Mutating an antibody Fv against an AMP-binding enzyme domain

The target is an AMP-binding enzyme C-terminal domain-containing protein from Acidobacteriota.

Target sequence: MATGDKFFCDSEGYYHYCGRADDMLKVAGMWVSPMEVENALLGHPYIAEAAVVGATDERGLSYSVAHVVLRGNAQGSEKLAAEICEHVKARLVSYKVPREVRFCAELPKTVTGKIQRFKLRGA

Starting antibody Fv, numbered sequentially along each chain: VH: EVQLVQSGAEVKKPGASVKVSCEASGYTFAKYGINWVRQATGQGPEWMGWMILKYEVIGYAQKFQGRVTLTGDTSISTAYMELSSLRSEDTAVYYCAREFPRRGYGNDLYFDLWGRGTLVTVSS VL: DIVMTQSPSILSASVGDRVTITCRASQTVKNYLAWYQQKPAEAPKLLIYKASSLYSGVPSRFSGSGSGTEFTLTISSLQPDDFGIYYCQQLYSSSINFGQGTKVEIK

In silico complex, binder last:
């Protein structure tokens, strides 16, 4: 079994994969799945890739940051960032909406193509 | 009527620049992406870049980065593509095309409305 | 960039024939693939989007299928008006790439 993976056994004896515990975010006392938010972001017509990570402000409060690669080699804007947040707000409950959207030319990846979210933390 | 009207054919010398216009009518110009695609004789289409003025977003294909500049003027619903440092291999028909997102989720970067094209000929 | 390779380059067929054109992507594009028809001296016209969805006003003899890296455009019964060049286009990645084209000639 993979180290760090979480499972639970339901009442019928089936094991369910819950994802990695170290990938979950806690924002305003509420758990946020980066994957759920990333899927909502990827539903946006101008987003090619997305990664959601946690951050901490100067007061020690946790918040979420969306790192986004746009289609068409575009550079982002404050107007587009606001529109992306409205896109997520229309689909998810408010505490799951990223506090910040950052536009990137590329996301860091492993040799197998997996996004390395730990390289985005603390940015 | 929904349409894209492009400027007329151009003949240029190597090293010059060309600016092609694309005037939109019949829809809200600034809300949708305008793409620029060129096609040399006997070749497939080649995407050059896109913009969407409402969100102040512009993107360029890597091949054209540094030579192409996209601009627009929402007051006259017109997009412009300027290509600099022209070479003979830049001879092509240049199209503007609107992307029109389908209602719903997903990537809807399909070009459903095209201008008639602008022939740009680069010759000595 | 994702390389989009079409086959055949040229296809000669008779009115009424079933015609199939293929498009292969150098890496996955999921279902973000479109098909266009281009007649001489005209701009391309959209036929199929999202690999298999028929664009409004396109005759039902056109259909698309596939996902990932391999896609097909099928014309179930070729009509005289269907001659021209067909292009596939991927819109999954941050680049946008077209195939080199397939010319359909009517015998």
């Amino acid at each position: 079994m993979a180290t760090g993976d979480k499972f639970f056994c339901d009442s019928e004896g089936y094991y369910h994969y819950c994802g990695r515990a170290d990938d979950m975010l806690k924002v305003a006392g509420m758990w946020v799945s980066p994957m759920e938010v990333e899927n909502a972001l990827l539903g946006h017509p101008y987003i090619a890739e997305a990664a959601v990570v946690g951050a901490t402000d100067e007061r020690g409060l946790s918040y979420s940051v969306a790192h986004v690669v746009l289609r068409g080699n575009a550079q982002g804007s404050e107007k587009l960032a606001a529109e992306i947040c409205e896109h997520v707000k229309a689909r998810l409950v408010s505490y799951k909406v990223p506090r910040e959207v950052r536009f990137c030319a590329e996301l860091p990846k492993t040799v197998t193509g997996k996004i390395q979210r730990f390289k985005l933390r603390g940015a | 009527e929904v349409q894209l009207v492009q400027s007329g054919a151009e003949v240029k010398k190597p090293g010059a620049s060309v600016k092609v216009s694309c005037e939109a009518s019949g829809y809200t110009f600034a809300k949708y992406g305008i793409n620029w695609v060129r096609q040399a004789t006997g070749q497939g289409p080649e995407w050059m870049g896109w913009m969407i003025l409402k969100y102040e977003v512009i993107g360029y294909a890597q091949k054209f980065q540094g030579r192409v500049t996209l601009t627009g003027d929402t007051s006259i619903s017109t997009a412009y593509m300027e290509l600099s440092s022209l070479r003979s291999e830049d001879t092509a028909v240049y199209y503007c095309a609107r992307e029109f997102p389908r209602r719903g989720y997903g990537n809807d970067l399909y070009f459903d409305l095209w201008g008639r094209g602008t022939l740009v000929t680069v010759s000595s | 960039d994702i390389v989009m390779t079409q086959s055949p380059s040229i296809l000669s067929a008779s009115v009424g024939d079933r015609v199939t054109i293929t498009c292969r992507a150098s890496q996955t594009v999921k279902n973000y693939l479109a098909w266009y028809q281009q007649k001489p001296a005209e701009a391309p016209k959209l036929l199929i989007y999202k690999a298999s969805s028929l664009y409004s006003g396109v005759p039902s003899r056109f259909s698309g299928s596939g996902s990932g890296t391999e896609f097909t455009l099928t014309i179930s019964s070729l009509q005289p008006d269907d001659f021209g060049i067909y292009y596939c286009q991927q819109l999954y990645s941050s680049s946008i790439n077209f195939g080199q084209g397939t010319k359909v000639e009517i015998k």

All structures and changes in binding described here come from computation rather than experiment.

A candidate with heavy-chain E99->K is predicted to bind about as well as the starting design. True or false? False; its predicted binding is worse. E99, in CDR-H3, only grazes target Y46, and with lysine there the model cannot place the antibody reliably. A long, positively charged side chain may be a poor neighbour for that aromatic ring. E99 stays.

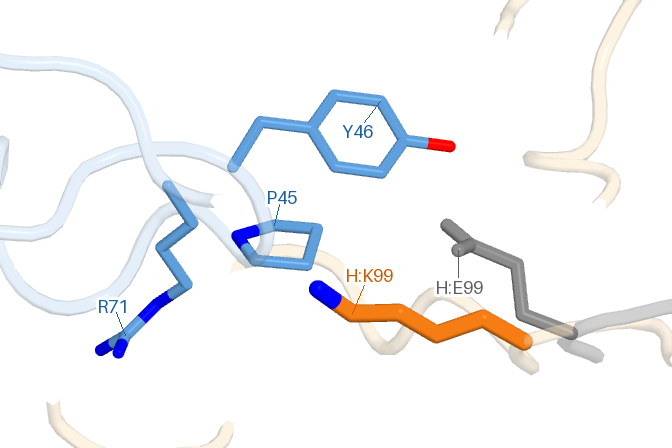
Heavy-chain E99->K near target P45, Y46 and R71, with the old side chain gray, the new one orange and target residues blue. In every panel, a dashed line is a polar contact in that particular model; a bond that most other predictions lack is treated as absent in the text.

Say we introduce heavy-chain K31->W and N107->L. Is the prediction a gain, a loss or no real change? A loss. K31, in CDR-H1, has no consistent contact with the target, and N107, in CDR-H3, just brushes target P45. Both become hydrophobic, and no dependable pose emerges. Such slight contacts do not explain the loss, and neither mutation is kept.

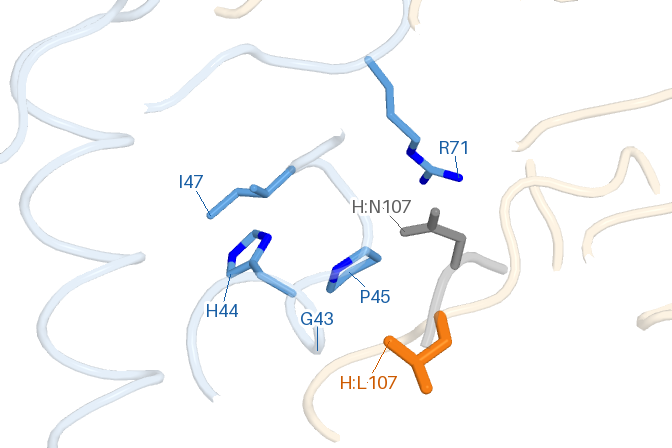
Heavy-chain N107->L, laid onto the earlier design's pose, near target G43, H44, P45, I47 and R71.

Would heavy-chain E56->Q with G59->E be predicted to bind better or worse than the best design so far? Worse. In CDR-H2, E56 rests against target K79 and forms a salt bridge with it, while G59 lightly touches target G72, N73 and A74. The candidate's pose is uncertain. Neutral glutamine cannot keep the charge pair, and glutamate may crowd the target loop, so either mutation could be responsible.

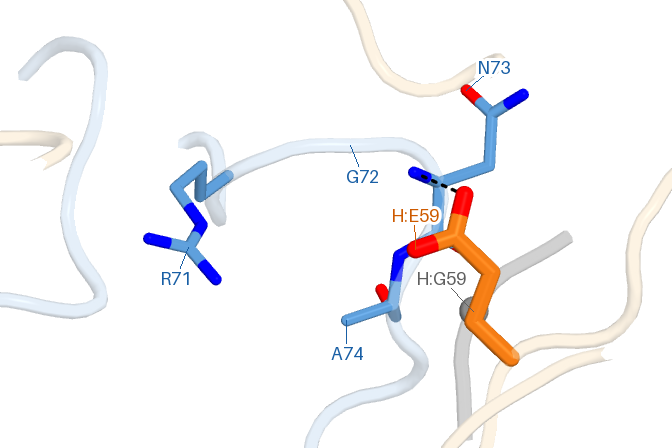
Heavy-chain G59->E beside target R71, G72, N73 and A74.

Heavy-chain G106->D leaves predicted binding about where it was. True or false? True. This CDR-H3 glycine skims target G43 and P45. Aspartate does the same and also brushes target R91, without forming a salt bridge, while heavy-chain L109 gains packing against target P45. The position seems too peripheral for the charge to matter much, and the starting design remains the best so far.

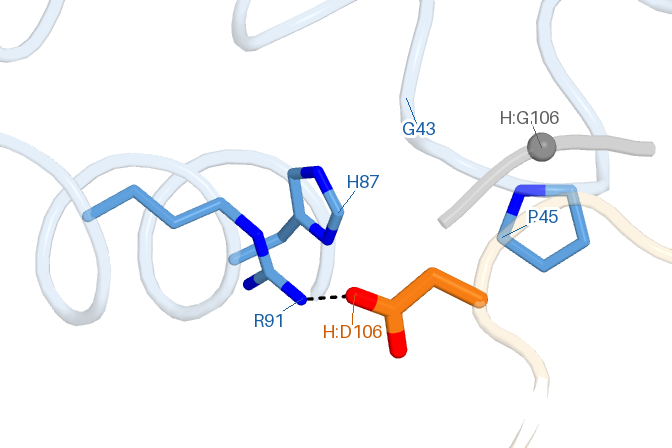
Heavy-chain G106->D near target G43, P45, H87 and R91, with the old binder laid onto the new pose.

Suppose we make heavy-chain K54->G and D108->N. Does predicted binding rise, fall or hold? It falls. K54, in CDR-H2, has only a glancing contact with target K79, as does D108, in CDR-H3, with target P45. The candidate has no trustworthy pose. These contacts offer little explanation, though the mutations might disturb the shapes of the antibody's own loops. Both are dropped.

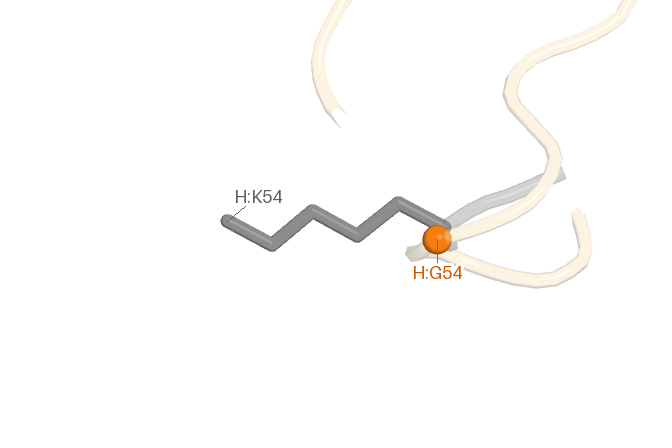
Heavy-chain K54->G, with no target residue close enough to be drawn.

Would a candidate with heavy-chain W50->F and G59->K fare better or worse in the prediction? Worse than the best design so far. W50, in CDR-H2, lies against target Y46, G72 and A74 and hydrogen-bonds to the backbone of G72. Phenylalanine is smaller and lacks the indole NH that donates such a bond. Lysine at 59, like glutamate earlier, adds bulk beside the target loop. No reliable pose results, and the two effects cannot be separated.

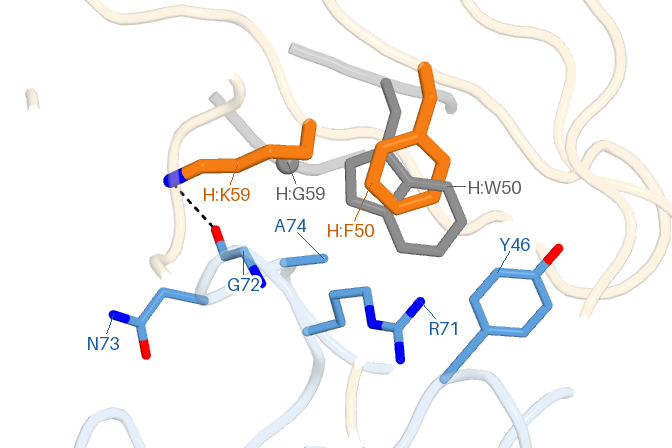
Heavy-chain W50->F and G59->K beside target Y46, R71, G72, N73 and A74.

With heavy-chain Y105->P and G106->S, the antibody is expected to bind about as well as the best design so far. True or false? True. Y105, in CDR-H3, packs against target R91, whereas proline hardly reaches it. Serine at 106 has no lasting contact in place of glycine's light touch on target G43 and P45. The packing on R91 therefore looks dispensable, but with no gain the mutations are not carried forward.

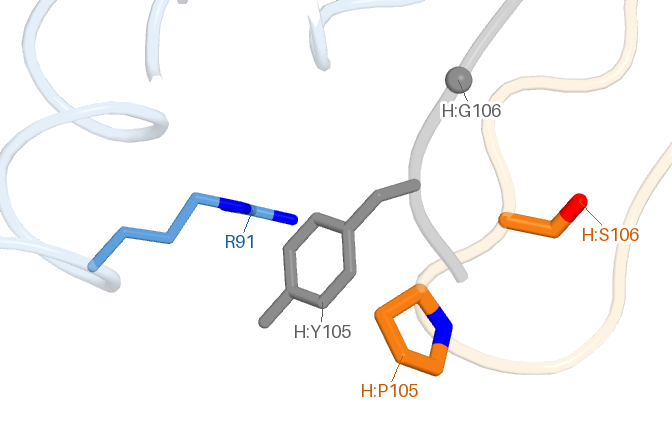
Heavy-chain Y105->P and G106->S near target R91, with the old binder laid onto the new pose.

Say we engineer in heavy-chain Y105->H and L109->E. Is that a predicted gain, a loss or no real change? A loss. Y105 leans on target R91 and L109, also in CDR-H3, on target R71, and the candidate cannot be placed with confidence. Since proline was tolerated at 105, suspicion falls more on L109->E, though it is not tested alone. Glutamate could in principle pair with arginine, but hydrophobic packing may matter more here.

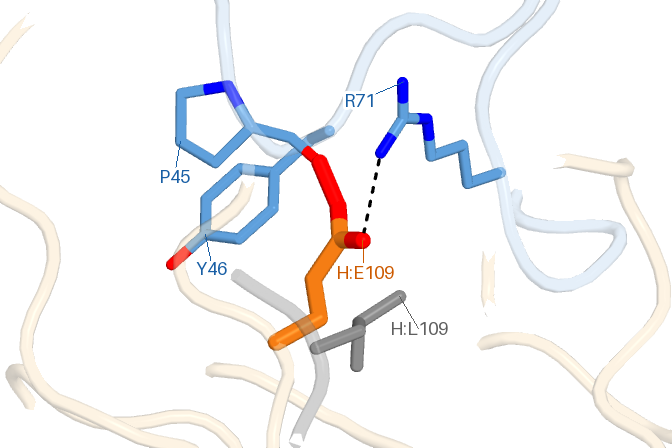
Heavy-chain L109->E beside target P45, Y46 and R71.

Would heavy-chain I52->D with light-chain I96->F be predicted to bind better or worse than the best design so far? Far better. Isoleucine at 52, in CDR-H2, simply packs against target Y46; aspartate keeps that contact and adds a hydrogen bond to it. In CDR-L3, I96 has no regular contact, but the larger phenylalanine reaches target R71 and G72. Light-chain Y32 also gains a hydrogen bond to R71, while heavy-chain Y55 stops packing on Y46. A polar partner for the tyrosine and a ring against the arginine could both help, so neither gets sole credit. Both are carried forward.

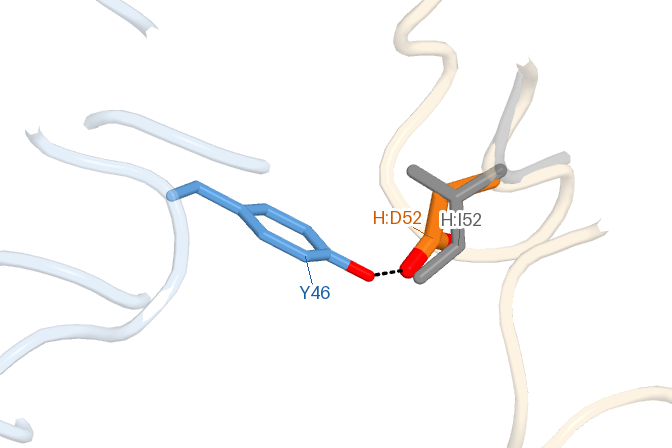
Heavy-chain I52->D beside target Y46.

Adding heavy-chain G33->H and light-chain Y32->R makes little difference to predicted binding. True or false? False; it is far worse. G33, in CDR-H1, just touches target Y46, and Y32, in CDR-L1, packs against target R71 and hydrogen-bonds to it. The model finds no convincing pose. Histidine may not fit beside Y46, and arginine would set a positive charge against R71. The best design so far stands.

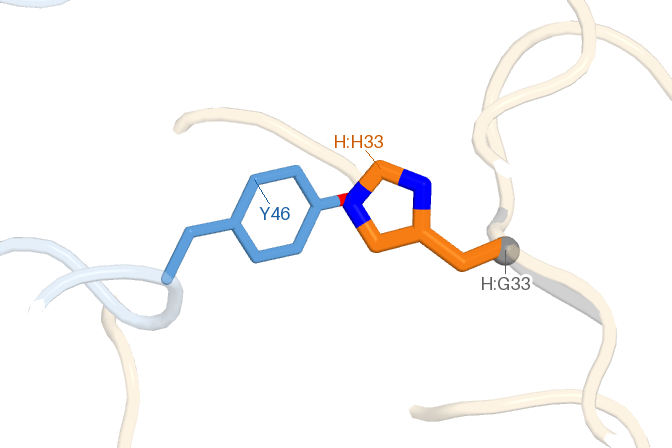
Heavy-chain G33->H, laid onto the earlier design's pose, beside target Y46.

Suppose we try heavy-chain W50->G and Y55->W. Does the model give a gain, a loss or no real change? A large loss, with no dependable pose. Glycine strips away the ring that covers target Y46, G72 and A74, along with its hydrogen bond. Y55, in CDR-H2, lies against target K79, L80 and E83, with a backbone hydrogen bond to target S77, and tryptophan may be too bulky there. Both candidates that replace W50 lose ground, which suggests it matters, although each carries a second mutation.

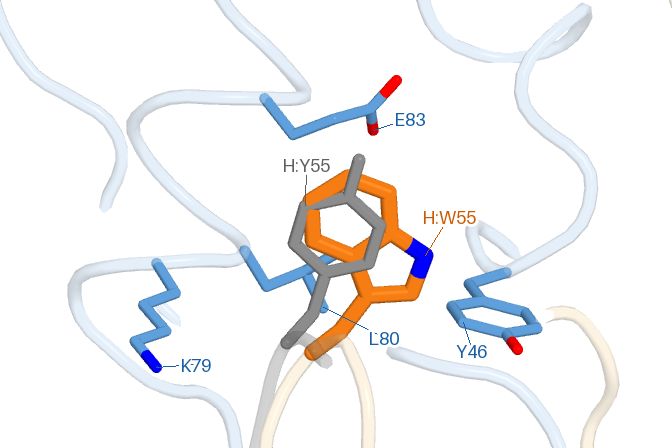
Heavy-chain Y55->W beside target Y46, K79, L80 and E83.

Would heavy-chain G33->K alone be expected to bind better or worse than the best design so far? Far worse. Glycine's slight contact with target Y46 gives way to an uncertain pose, and this time a single mutation is responsible. Together with the histidine candidate, this suggests there is little room for a large side chain here. G33 stays.

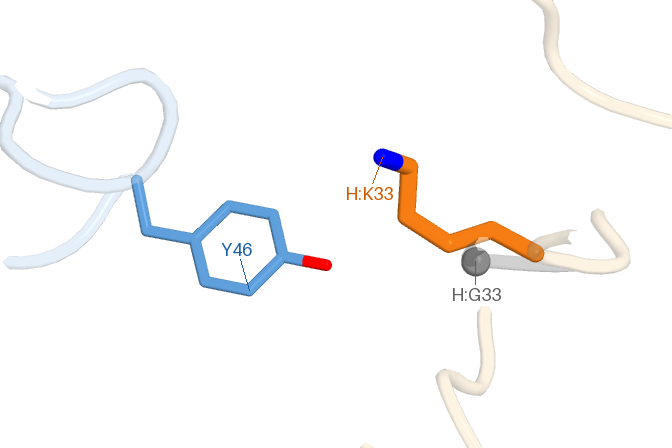
Heavy-chain G33->K beside target Y46.

A candidate with heavy-chain I58->P matches the best design so far in predicted binding. True or false? False; it is far worse. I58, in CDR-H2, forms a backbone-to-backbone hydrogen bond with target Q75, and the proline candidate has no reliable pose. Proline lacks a backbone NH and restricts the chain's shape, either of which could spoil that pairing. The mutation is dropped.

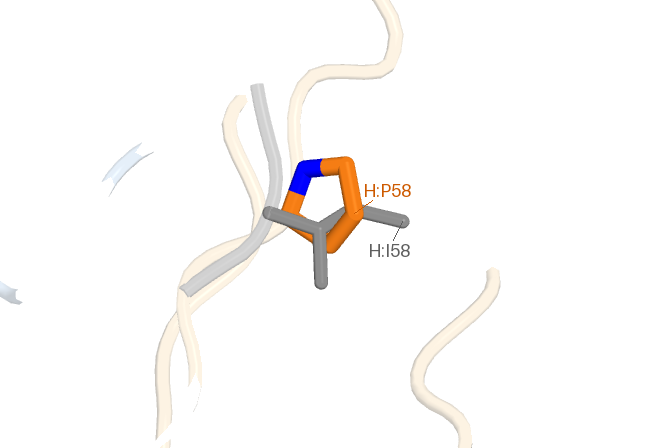
Heavy-chain I58->P, with no target residue close enough to be drawn.

Say we introduce light-chain Y92->W. Does predicted binding rise, fall or hold? It falls. Y92, in CDR-L3, grazes target A48, E49 and R71, while tryptophan grazes only A48 and R71. Light-chain S94 gains packing on target G72 and N73, so the contacts do not clearly explain the loss. The larger ring finds no firm contact of its own, and tyrosine stays.

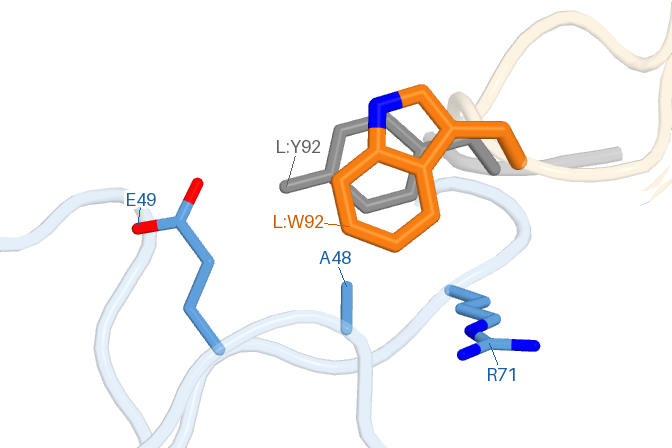
Light-chain Y92->W near target A48, E49 and R71.

Would heavy-chain D52->N with R103->P be predicted to bind better or worse than the best design so far? Better. Asparagine keeps aspartate's packing and hydrogen bond with target Y46, so that bond apparently needs no charge. In CDR-H3, R103 packs only against Y46, whereas proline fits against target H44, Y46 and E83. Heavy-chain N107 gains a hydrogen bond to the backbone of target L42, and the backbone of light-chain L91 gains one to target R71. Proline may steady the loop in a close-fitting shape, though its effect is not isolated. Both mutations are kept.

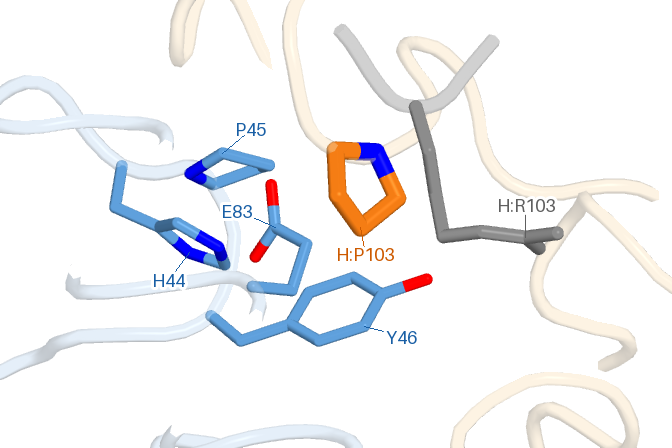
Heavy-chain R103->P beside target H44, P45, Y46 and E83.

Heavy-chain E99->L leaves predicted binding about level with the best design so far. True or false? False; predicted binding is better. Glutamate only brushes target P45 and Y46, while leucine packs against Y46. The backbone of heavy-chain G33 gains a hydrogen bond to Y46, although light-chain L91 loses its bond to target R71. Given the loss with lysine in the starting design, this position seems to prefer a hydrophobic side chain to either charge. Leucine is kept.

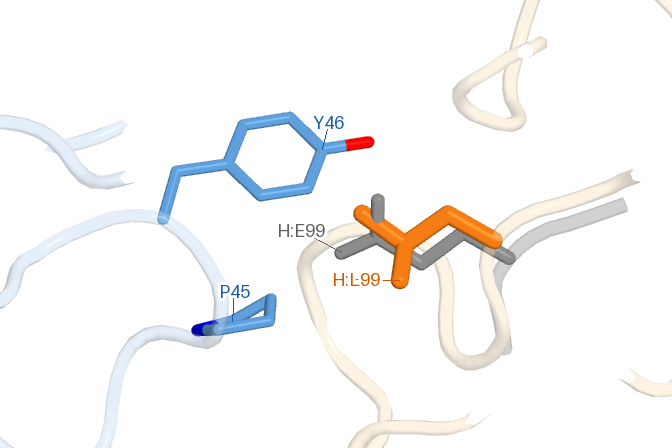
Heavy-chain E99->L beside target P45 and Y46.

The best design overall carries heavy-chain I52->N, E99->L and R103->P with light-chain I96->F. It is predicted to bind far better than the starting design, and its interface is modelled with confidence.

Final sequence: VH: EVQLVQSGAEVKKPGASVKVSCEASGYTFAKYGINWVRQATGQGPEWMGWMNLKYEVIGYAQKFQGRVTLTGDTSISTAYMELSSLRSEDTAVYYCARLFPRPGYGNDLYFDLWGRGTLVTVSS VL: DIVMTQSPSILSASVGDRVTITCRASQTVKNYLAWYQQKPAEAPKLLIYKASSLYSGVPSRFSGSGSGTEFTLTISSLQPDDFGIYYCQQLYSSSFNFGQGTKVEIK

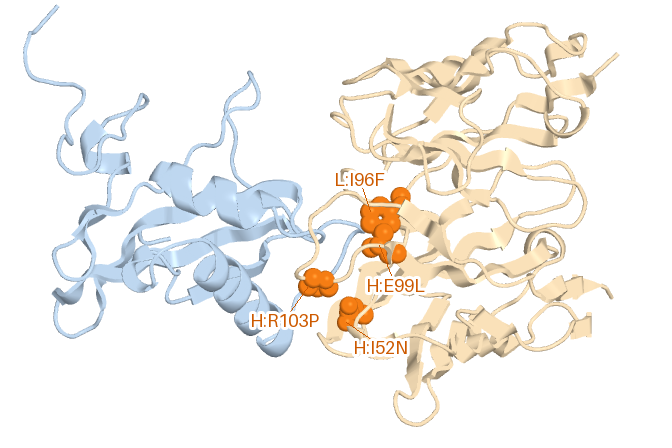
The whole final complex, with the target pale blue, the binder pale orange and side chains that differ from the start shown as orange spheres.

What, then, does this target want from a binder? The predictions favor enclosing target Y46 with heavy-chain tryptophan at 50, leucine at 99 and proline at 103, plus a small hydrogen-bonding side chain at 52 and glycine at 33. Along the target loop from R71 to Q75, they favor light-chain aromatics at 32 and 96, a hydrophobic heavy-chain residue at 109, and intact backbone hydrogen bonds from heavy-chain I58 and light-chain S94. At the target helix bearing K79, L80 and E83, they support keeping heavy-chain Y55 and the salt bridge from E56, though that evidence comes from paired mutations.

Heavy-chain positions 105 and 106 appear to tolerate change without benefit. The clearest things to avoid are heavy-chain lysine at 33 or 99, heavy-chain proline at 58 and light-chain tryptophan at 92. Less certainly, the predictions also discourage shrinking heavy-chain W50, putting a long charged side chain at heavy-chain 59, or facing target R71 with another arginine.